Student: What is the target?

Tutor: A DUF1569 domain-containing protein from Planctomycetota, possibly just one domain of it. The site is a largely hydrophobic helical stretch and the loop that follows.

Student: The target sequence is MAAQSKQKSNQQKPRQRELKFESIDEIATEVERLAAIPVETAGEFSYGQILEHLSRVLDVVAGQMPGPTVGLPMRMLARLIRPILLRKMSPGFKLPAGAQAILWPETEVDTQAGLSHFREAIDRFQNADTLPPHPFFGPMTRAKHEQLQCRHCELHLSLVHPAA

The starting design, an 84-residue minibinder, is DEEDEEDEDEEDDKLFKKRLKLTKAAAKEFMKQYEEYAANSGGKSNPEAVEHFTKMMEQILEMLDKLLDKEDKKEDELDDEDFQ

Computed backbone of the complex, before any changes:
Amino acid sequence: MAAQSKQKSNQQKPRQRELKFESIDEIATEVERLAAIPVETAGEFSYGQILEHLSRVLDVVAGQMPGPTVGLPMRMLARLIRPILLRKMSPGFKLPAGAQAILWPETEVDTQAGLSHFREAIDRFQNADTLPPHPFFGPMTRAKHEQLQCRHCELHLSLVHPAA
Amino acid sequence: DEEDEEDEDEEDDKLFKKRLKLTKAAAKEFMKQYEEYAANSGGKSNPEAVEHFTKMMEQILEMLDKLLDKEDKKEDELDDEDFQ
Repeated sequence: MAAQSKQKSNQQKPRQRELKFESIDEIATEVERLAAIPVETAGEFSYGQILEHLSRVLDVVAGQMPGPTVGLPMRMLARLIRPILLRKMSPGFKLPAGAQAILWPETEVDTQAGLSHFREAIDRFQNADTLPPHPFFGPMTRAKHEQLQCRHCELHLSLVHPAA
Repeated sequence: DEEDEEDEDEEDDKLFKKRLKLTKAAAKEFMKQYEEYAANSGGKSNPEAVEHFTKMMEQILEMLDKLLDKEDKKEDELDDEDFQ
């Protein structure tokens, strides 16, 4: 299955919907809406694979799944650009190969399986008493963790379109 | 956790553009320092790791450039030269 960055290097920019989340609850609402209708994705990943990816990221952030090991130079760079990413995330950001293997499924994922995982991951993220340091971005308040997840989900869910 | 009013959104856009410029300058300096460090390591740096990180840096600079270009187009519509 193609990595997120492959779309940028070899193809036209995939079509993204305008999407802005103000809260984790808004993310969950949109995920459920899309799961209840026929959809297609404007990239190489299916909706099920996207849901699995978002779920793994949430589990890592909530301390429920081991995250990738990230070297010091990359952590310094990530923290430098963190204020930008809290406002807006652009497509085409290529993960290191080790992080890609952890955070993206290698095979197809059924939408209902991805949705089930996403529901659990959201629940665990919202119910965690404390959140550990982000593997790339380091320690953050819960508010900044939630803001970052809103940007990240916008990035990927904007590629998911209702099928006409 | 509450969003500001519309007037603050315009000021937030201008602050964001300034932050983009500062971040790009800092990232370029970081890249320069990293490349000098890697070049001066006397072969201690793994060449593949250096190449991978350098490519990631270039992708980040490209991302920042794209975001700045979008903000410049917003500024052109707003005619903000009076703020200089």

How do they meet?

Tutor: Two binder helices lie against the target from P73 to P96. All structures and binding effects here are computed, not measured. Each variant mutates the best design so far and is compared with it.

Student: What does R19Q/E36A/E58D do?

Tutor: Binder R19 rests on target P83 and I84, while E36 and E58 have no lasting contact. The variant ranks about the same, so the start stays. Q19 keeps I84, suggesting that arginine's charge is dispensable here.

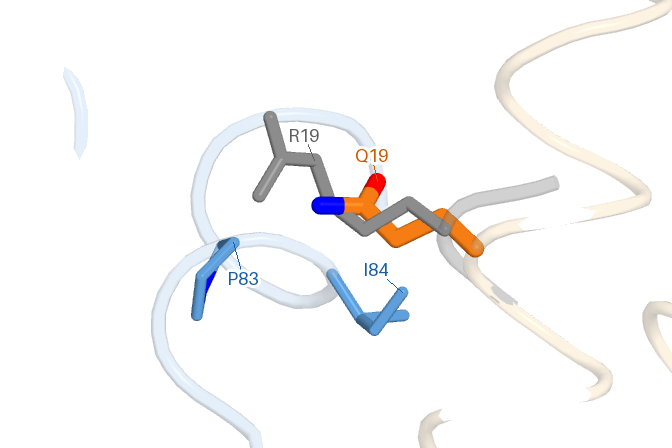
R19Q beside target P83 and I84, with the old side chain gray, the new one orange and target residues blue. Dashes in these pictures mark polar contacts in a single prediction; only those that persist from model to model count as bonds in the text.

Student: And A27E/H52K?

Tutor: Binder A27 grazes target L80, and H52 lies against target P96. The pair ranks far worse, with no reliable binding pose. Charges may suit these nonpolar neighbors poorly, but either mutation could be responsible.

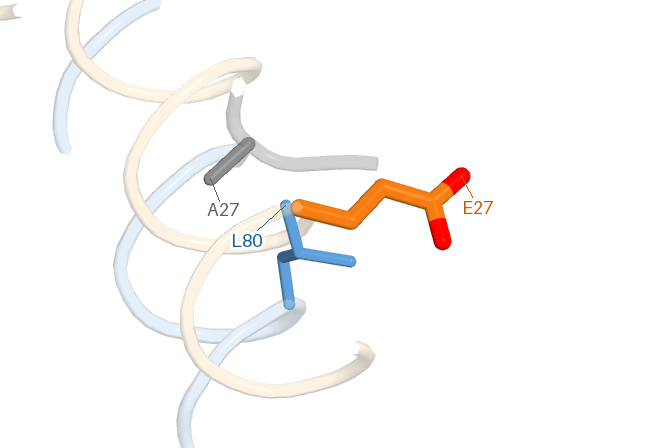
A27E near target L80, overlaid on the earlier design's pose.

Student: What about A26S/A27K/F30N?

Tutor: Binder A26 and A27 face target L80, and F30 covers target P73, M76 and L77. This is expected to reduce affinity sharply. The binder cannot be placed with confidence, plausibly because polar side chains make a poor cover for that greasy patch.

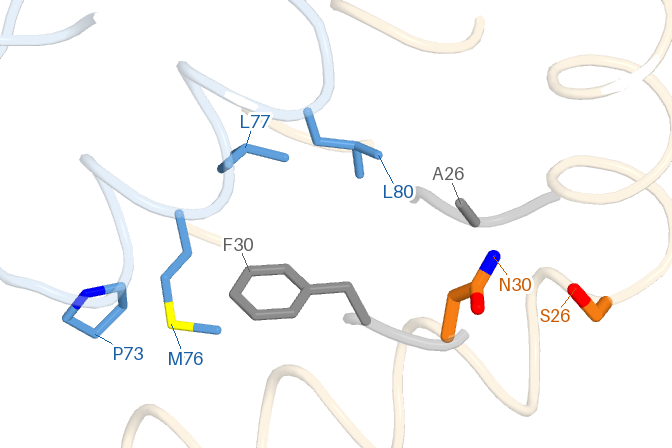
F30N and A26S near target P73, M76, L77 and L80, overlaid on the earlier design's pose.

Student: How does L20R/F30L/F53N fare?

Tutor: Besides changing F30, it replaces binder L20, on target I84, and F53, on target P73, M74 and L77. It ranks far worse, and the pose is again uncertain. Losing so much hydrophobic surface at once is a likely cause.

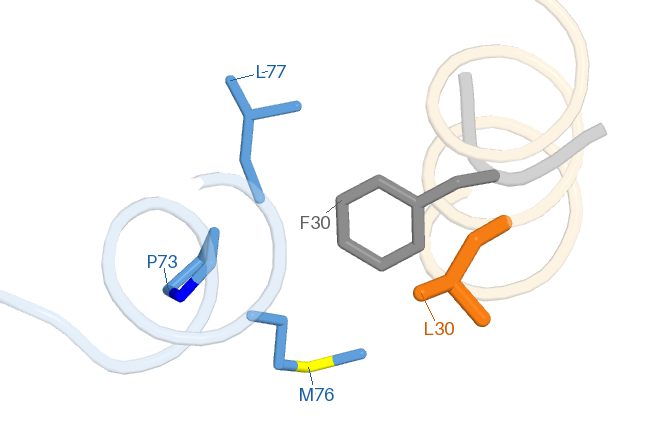
F30L with target P73, M76 and L77.

Student: And D13S/L20E?

Tutor: Binder D13 forms a salt bridge with target R87, and L20 leans on target I84. Predicted affinity falls steeply. The binder sits differently, with S13 only brushing R87 and E20 still against I84. The lost bridge could matter, as could a carboxylate pressed against isoleucine.

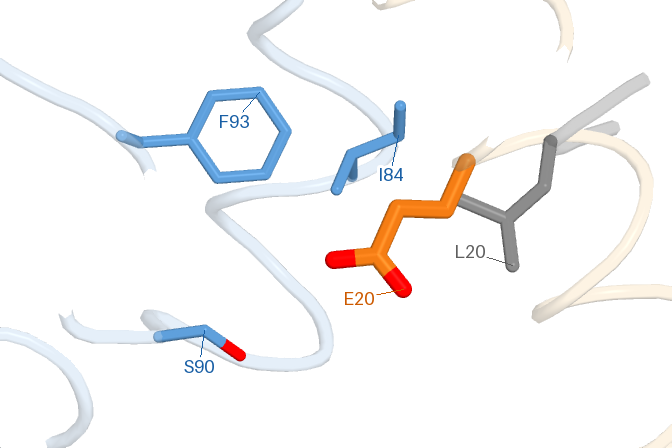
L20E with target I84, S90 and F93.

Student: What happens with M63S/L64Y?

Tutor: Binder M63 meets target L85 and F93, and L64 meets target I84. The variant ranks far worse and has no dependable pose. Serine may leave a hollow, or tyrosine may crowd its neighbors.

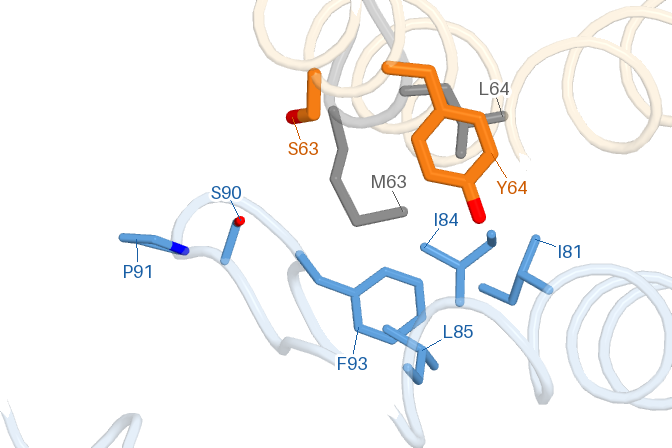
M63S and L64Y among target I81, I84, L85, S90, P91 and F93.

Student: How about E62A/K66M?

Tutor: Neither binder residue holds a steady contact with the target. The ranking is essentially unchanged, and the start remains the best design so far. M66 only skims target K13 and S90, probably too lightly to help.

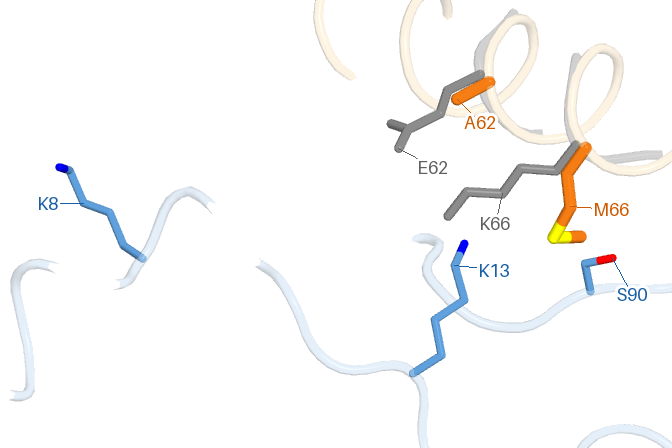
K66M and E62A with target K8, K13 and S90.

Student: What does S45I/I60A/E71L do?

Tutor: Binder I60 nestles among target L77, I81 and F93, E71 just reaches target K88, and S45 is in a loop with no stable contact. A large drop in affinity is expected. The pose shifts, A60 loses I81, and neither new hydrophobic residue finds a partner. Alanine may underfill the space.

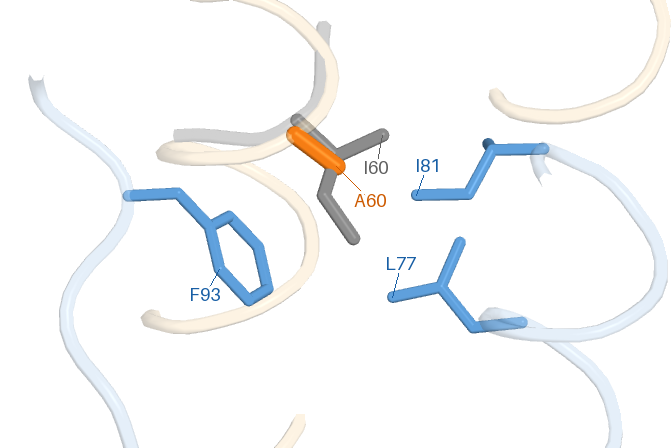
I60A with target L77, I81 and F93.

Student: And R19I/E62R?

Tutor: Binder R19 lies on target P83 and I84, while E62 has no regular partner. This ranks far worse. I19 hardly reaches I84, and the binder shifts, losing contacts with target I81, L85 and L95. Branched isoleucine may lack the reach of arginine or glutamine, though the charge reversal at 62 could also contribute.

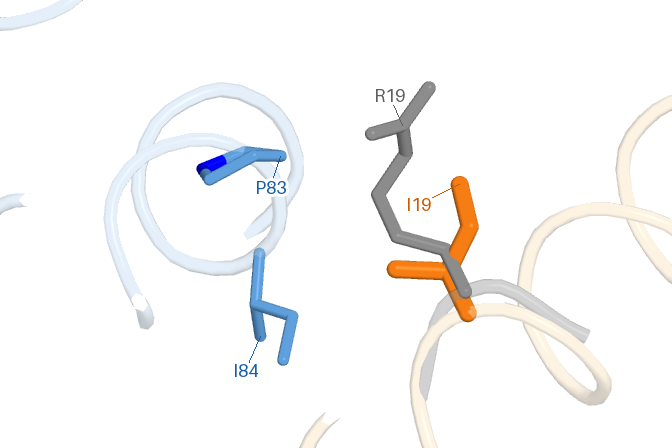
R19I beside target P83 and I84.

Student: What of A26S/F30L/M56Q?

Tutor: Binder A26 touches target L80, F30 covers target P73, M76 and L77, and M56 spans target M74 and F93 through P96. The combination is expected to reduce affinity. S26 keeps L80, but L30 loses P73 and Q56 retains only M74. Thinner hydrophobic packing probably explains it.

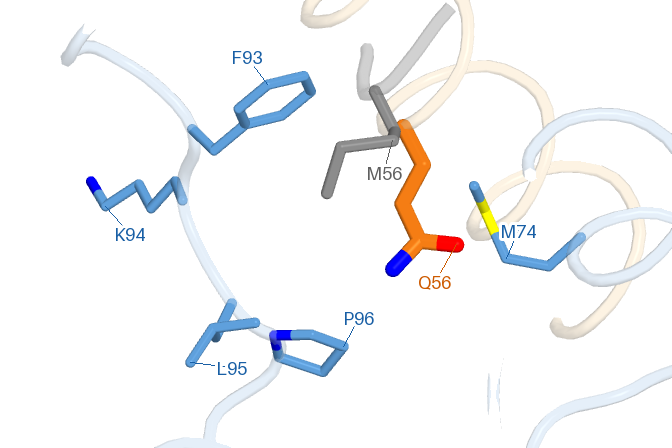
M56Q with target M74, F93, K94, L95 and P96.

Student: How does E35K/F53M/L67Q do?

Tutor: Binder F53 sits on target P73, M74 and L77, L67 lies against target K88, and E35 has no steady contact. It ranks better and becomes the best design so far. M53 keeps P73 and M74, Q67 brushes target S90, and binder H52 gains a hydrogen bond to the backbone of target K94. Flexible methionine may let the helix settle against the loop, but no mutation is tested alone.

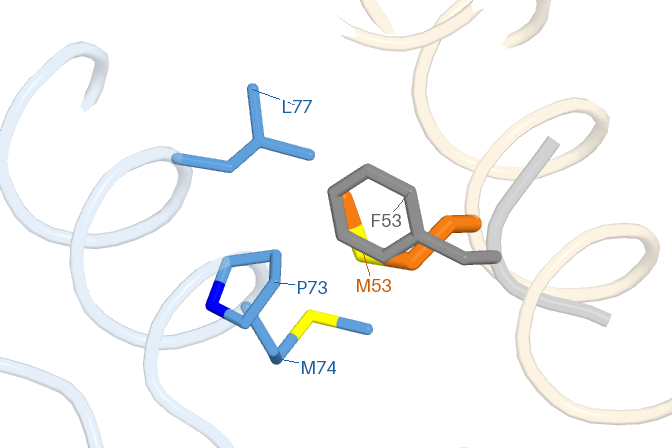
F53M with target P73, M74 and L77.

Student: What does F16I/R19Q do on that background?

Tutor: Binder F16 contacts target I84 and R87, and R19 contacts target P83 and I84. The pair is expected to enhance affinity and is carried forward. I16 keeps R87, and Q19 keeps its predecessor's partners. Binder Q59 now hydrogen-bonds to the backbone of target G92, and Q67 to target R87. These bonds may outweigh the D13 salt bridge, which disappears.

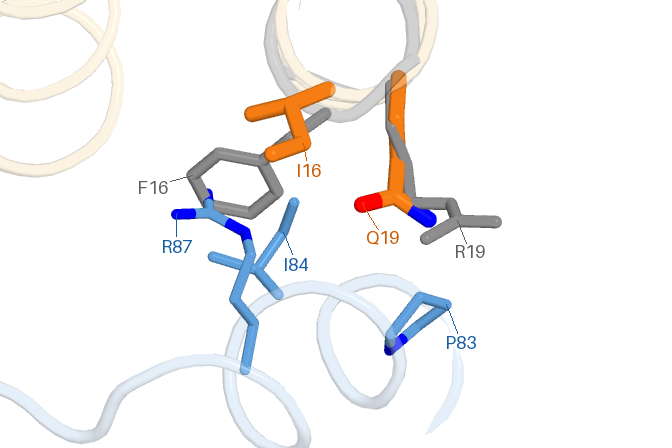
R19Q and F16I with target P83, I84 and R87.

Student: And A26K/I60A?

Tutor: Binder A26 rests on target L80, and I60 on target L77, I81 and F93. The variant ranks worse. K26 stays on L80, but A60 loses L77, and binder Q19 and T23 slip off target I84. New contacts from binder M63 and Q67 apparently fail to make up for this.

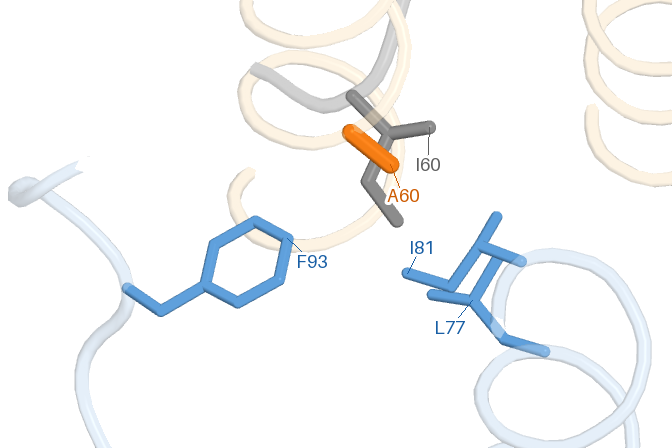
I60A with target L77, I81 and F93.

Student: What about L20T/I60A/E71L?

Tutor: Binder L20 lies on target I84, I60 has the same partners as before, and E71 now has none. Affinity is predicted to fall. Yet T20 keeps I84 and adds a hydrogen bond to target R87, while A60 keeps all its neighbors. The contacts don't explain the loss, though smaller side chains may pack less snugly.

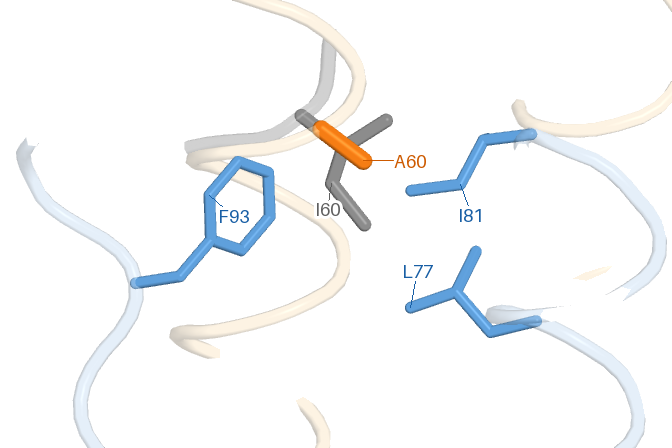
I60A amid target L77, I81 and F93.

Student: How does L20T/M56F/Q67L fare?

Tutor: Binder L20 touches target I84, M56 now touches target F93, and Q67 hydrogen-bonds to target R87. It ranks far worse. F56 adds target M74 and L77, but T20 and L67 only graze I84, and the hydrogen bonds from binder positions 52 and 67 vanish. The rigid ring may disturb the fit along the loop, and leucine's side chain cannot hydrogen-bond.

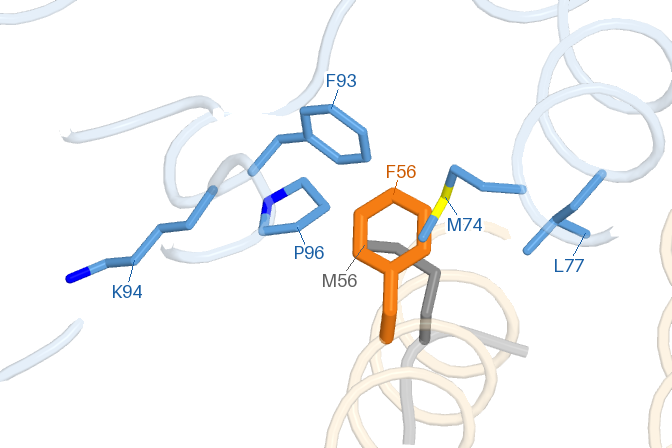
M56F with target M74, L77, F93, K94 and P96.

Student: And L15D/K73E?

Tutor: Neither binder L15 nor binder K73 has a persistent target contact. Predicted affinity holds about level, so the mutations are not kept. The new acids make no steady contact either, which probably explains the tolerance.

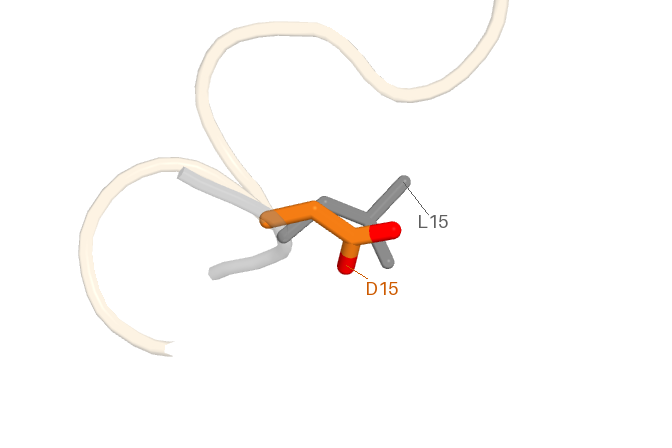
L15D, with no target residue close enough to be drawn.

Student: Which design comes out on top?

Tutor: The one carrying F16I/R19Q/E35K/F53M/L67Q. It ranks far better than the start, and its interface is confidently predicted.

Its sequence is DEEDEEDEDEEDDKLIKKQLKLTKAAAKEFMKQYKEYAANSGGKSNPEAVEHMTKMMEQILEMLDKQLDKEDKKEDELDDEDFQ

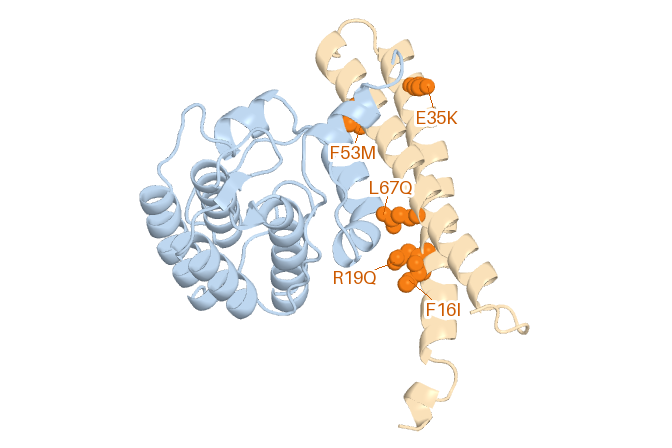
The final complex, with the target pale blue, the binder pale orange and side chains that differ from the start as orange spheres.

Student: So what does this target want from a binder?

Tutor: The predictions favor continuous hydrophobic cover for its helical stretch. Binder F30 and M53 cover the end around target P73 and L77, I60 fills the space among target L77, I81 and F93, and L20 and L64 flank target I84. Methionines at binder 56 and 63 meet target F93, and small alanines at 26 and 27 suit the approach to target L80.

At the edges, they favor hydrogen bonds: binder H52 and Q59 to the backbone of target K94 and G92, and Q67 to target R87. Isoleucine at binder 16 and glutamine at 19 also fit, while positions without steady contacts, such as 15, 36, 58 and 73, appear forgiving.

They disfavor making the hydrophobic core polar or charged, shrinking binder 20, 30 or 60, and placing aromatic rings at 56 or 64. Because mutations come in groups, these lessons are inferences, strongest where a pattern recurs, as it does at 20, 30 and 60.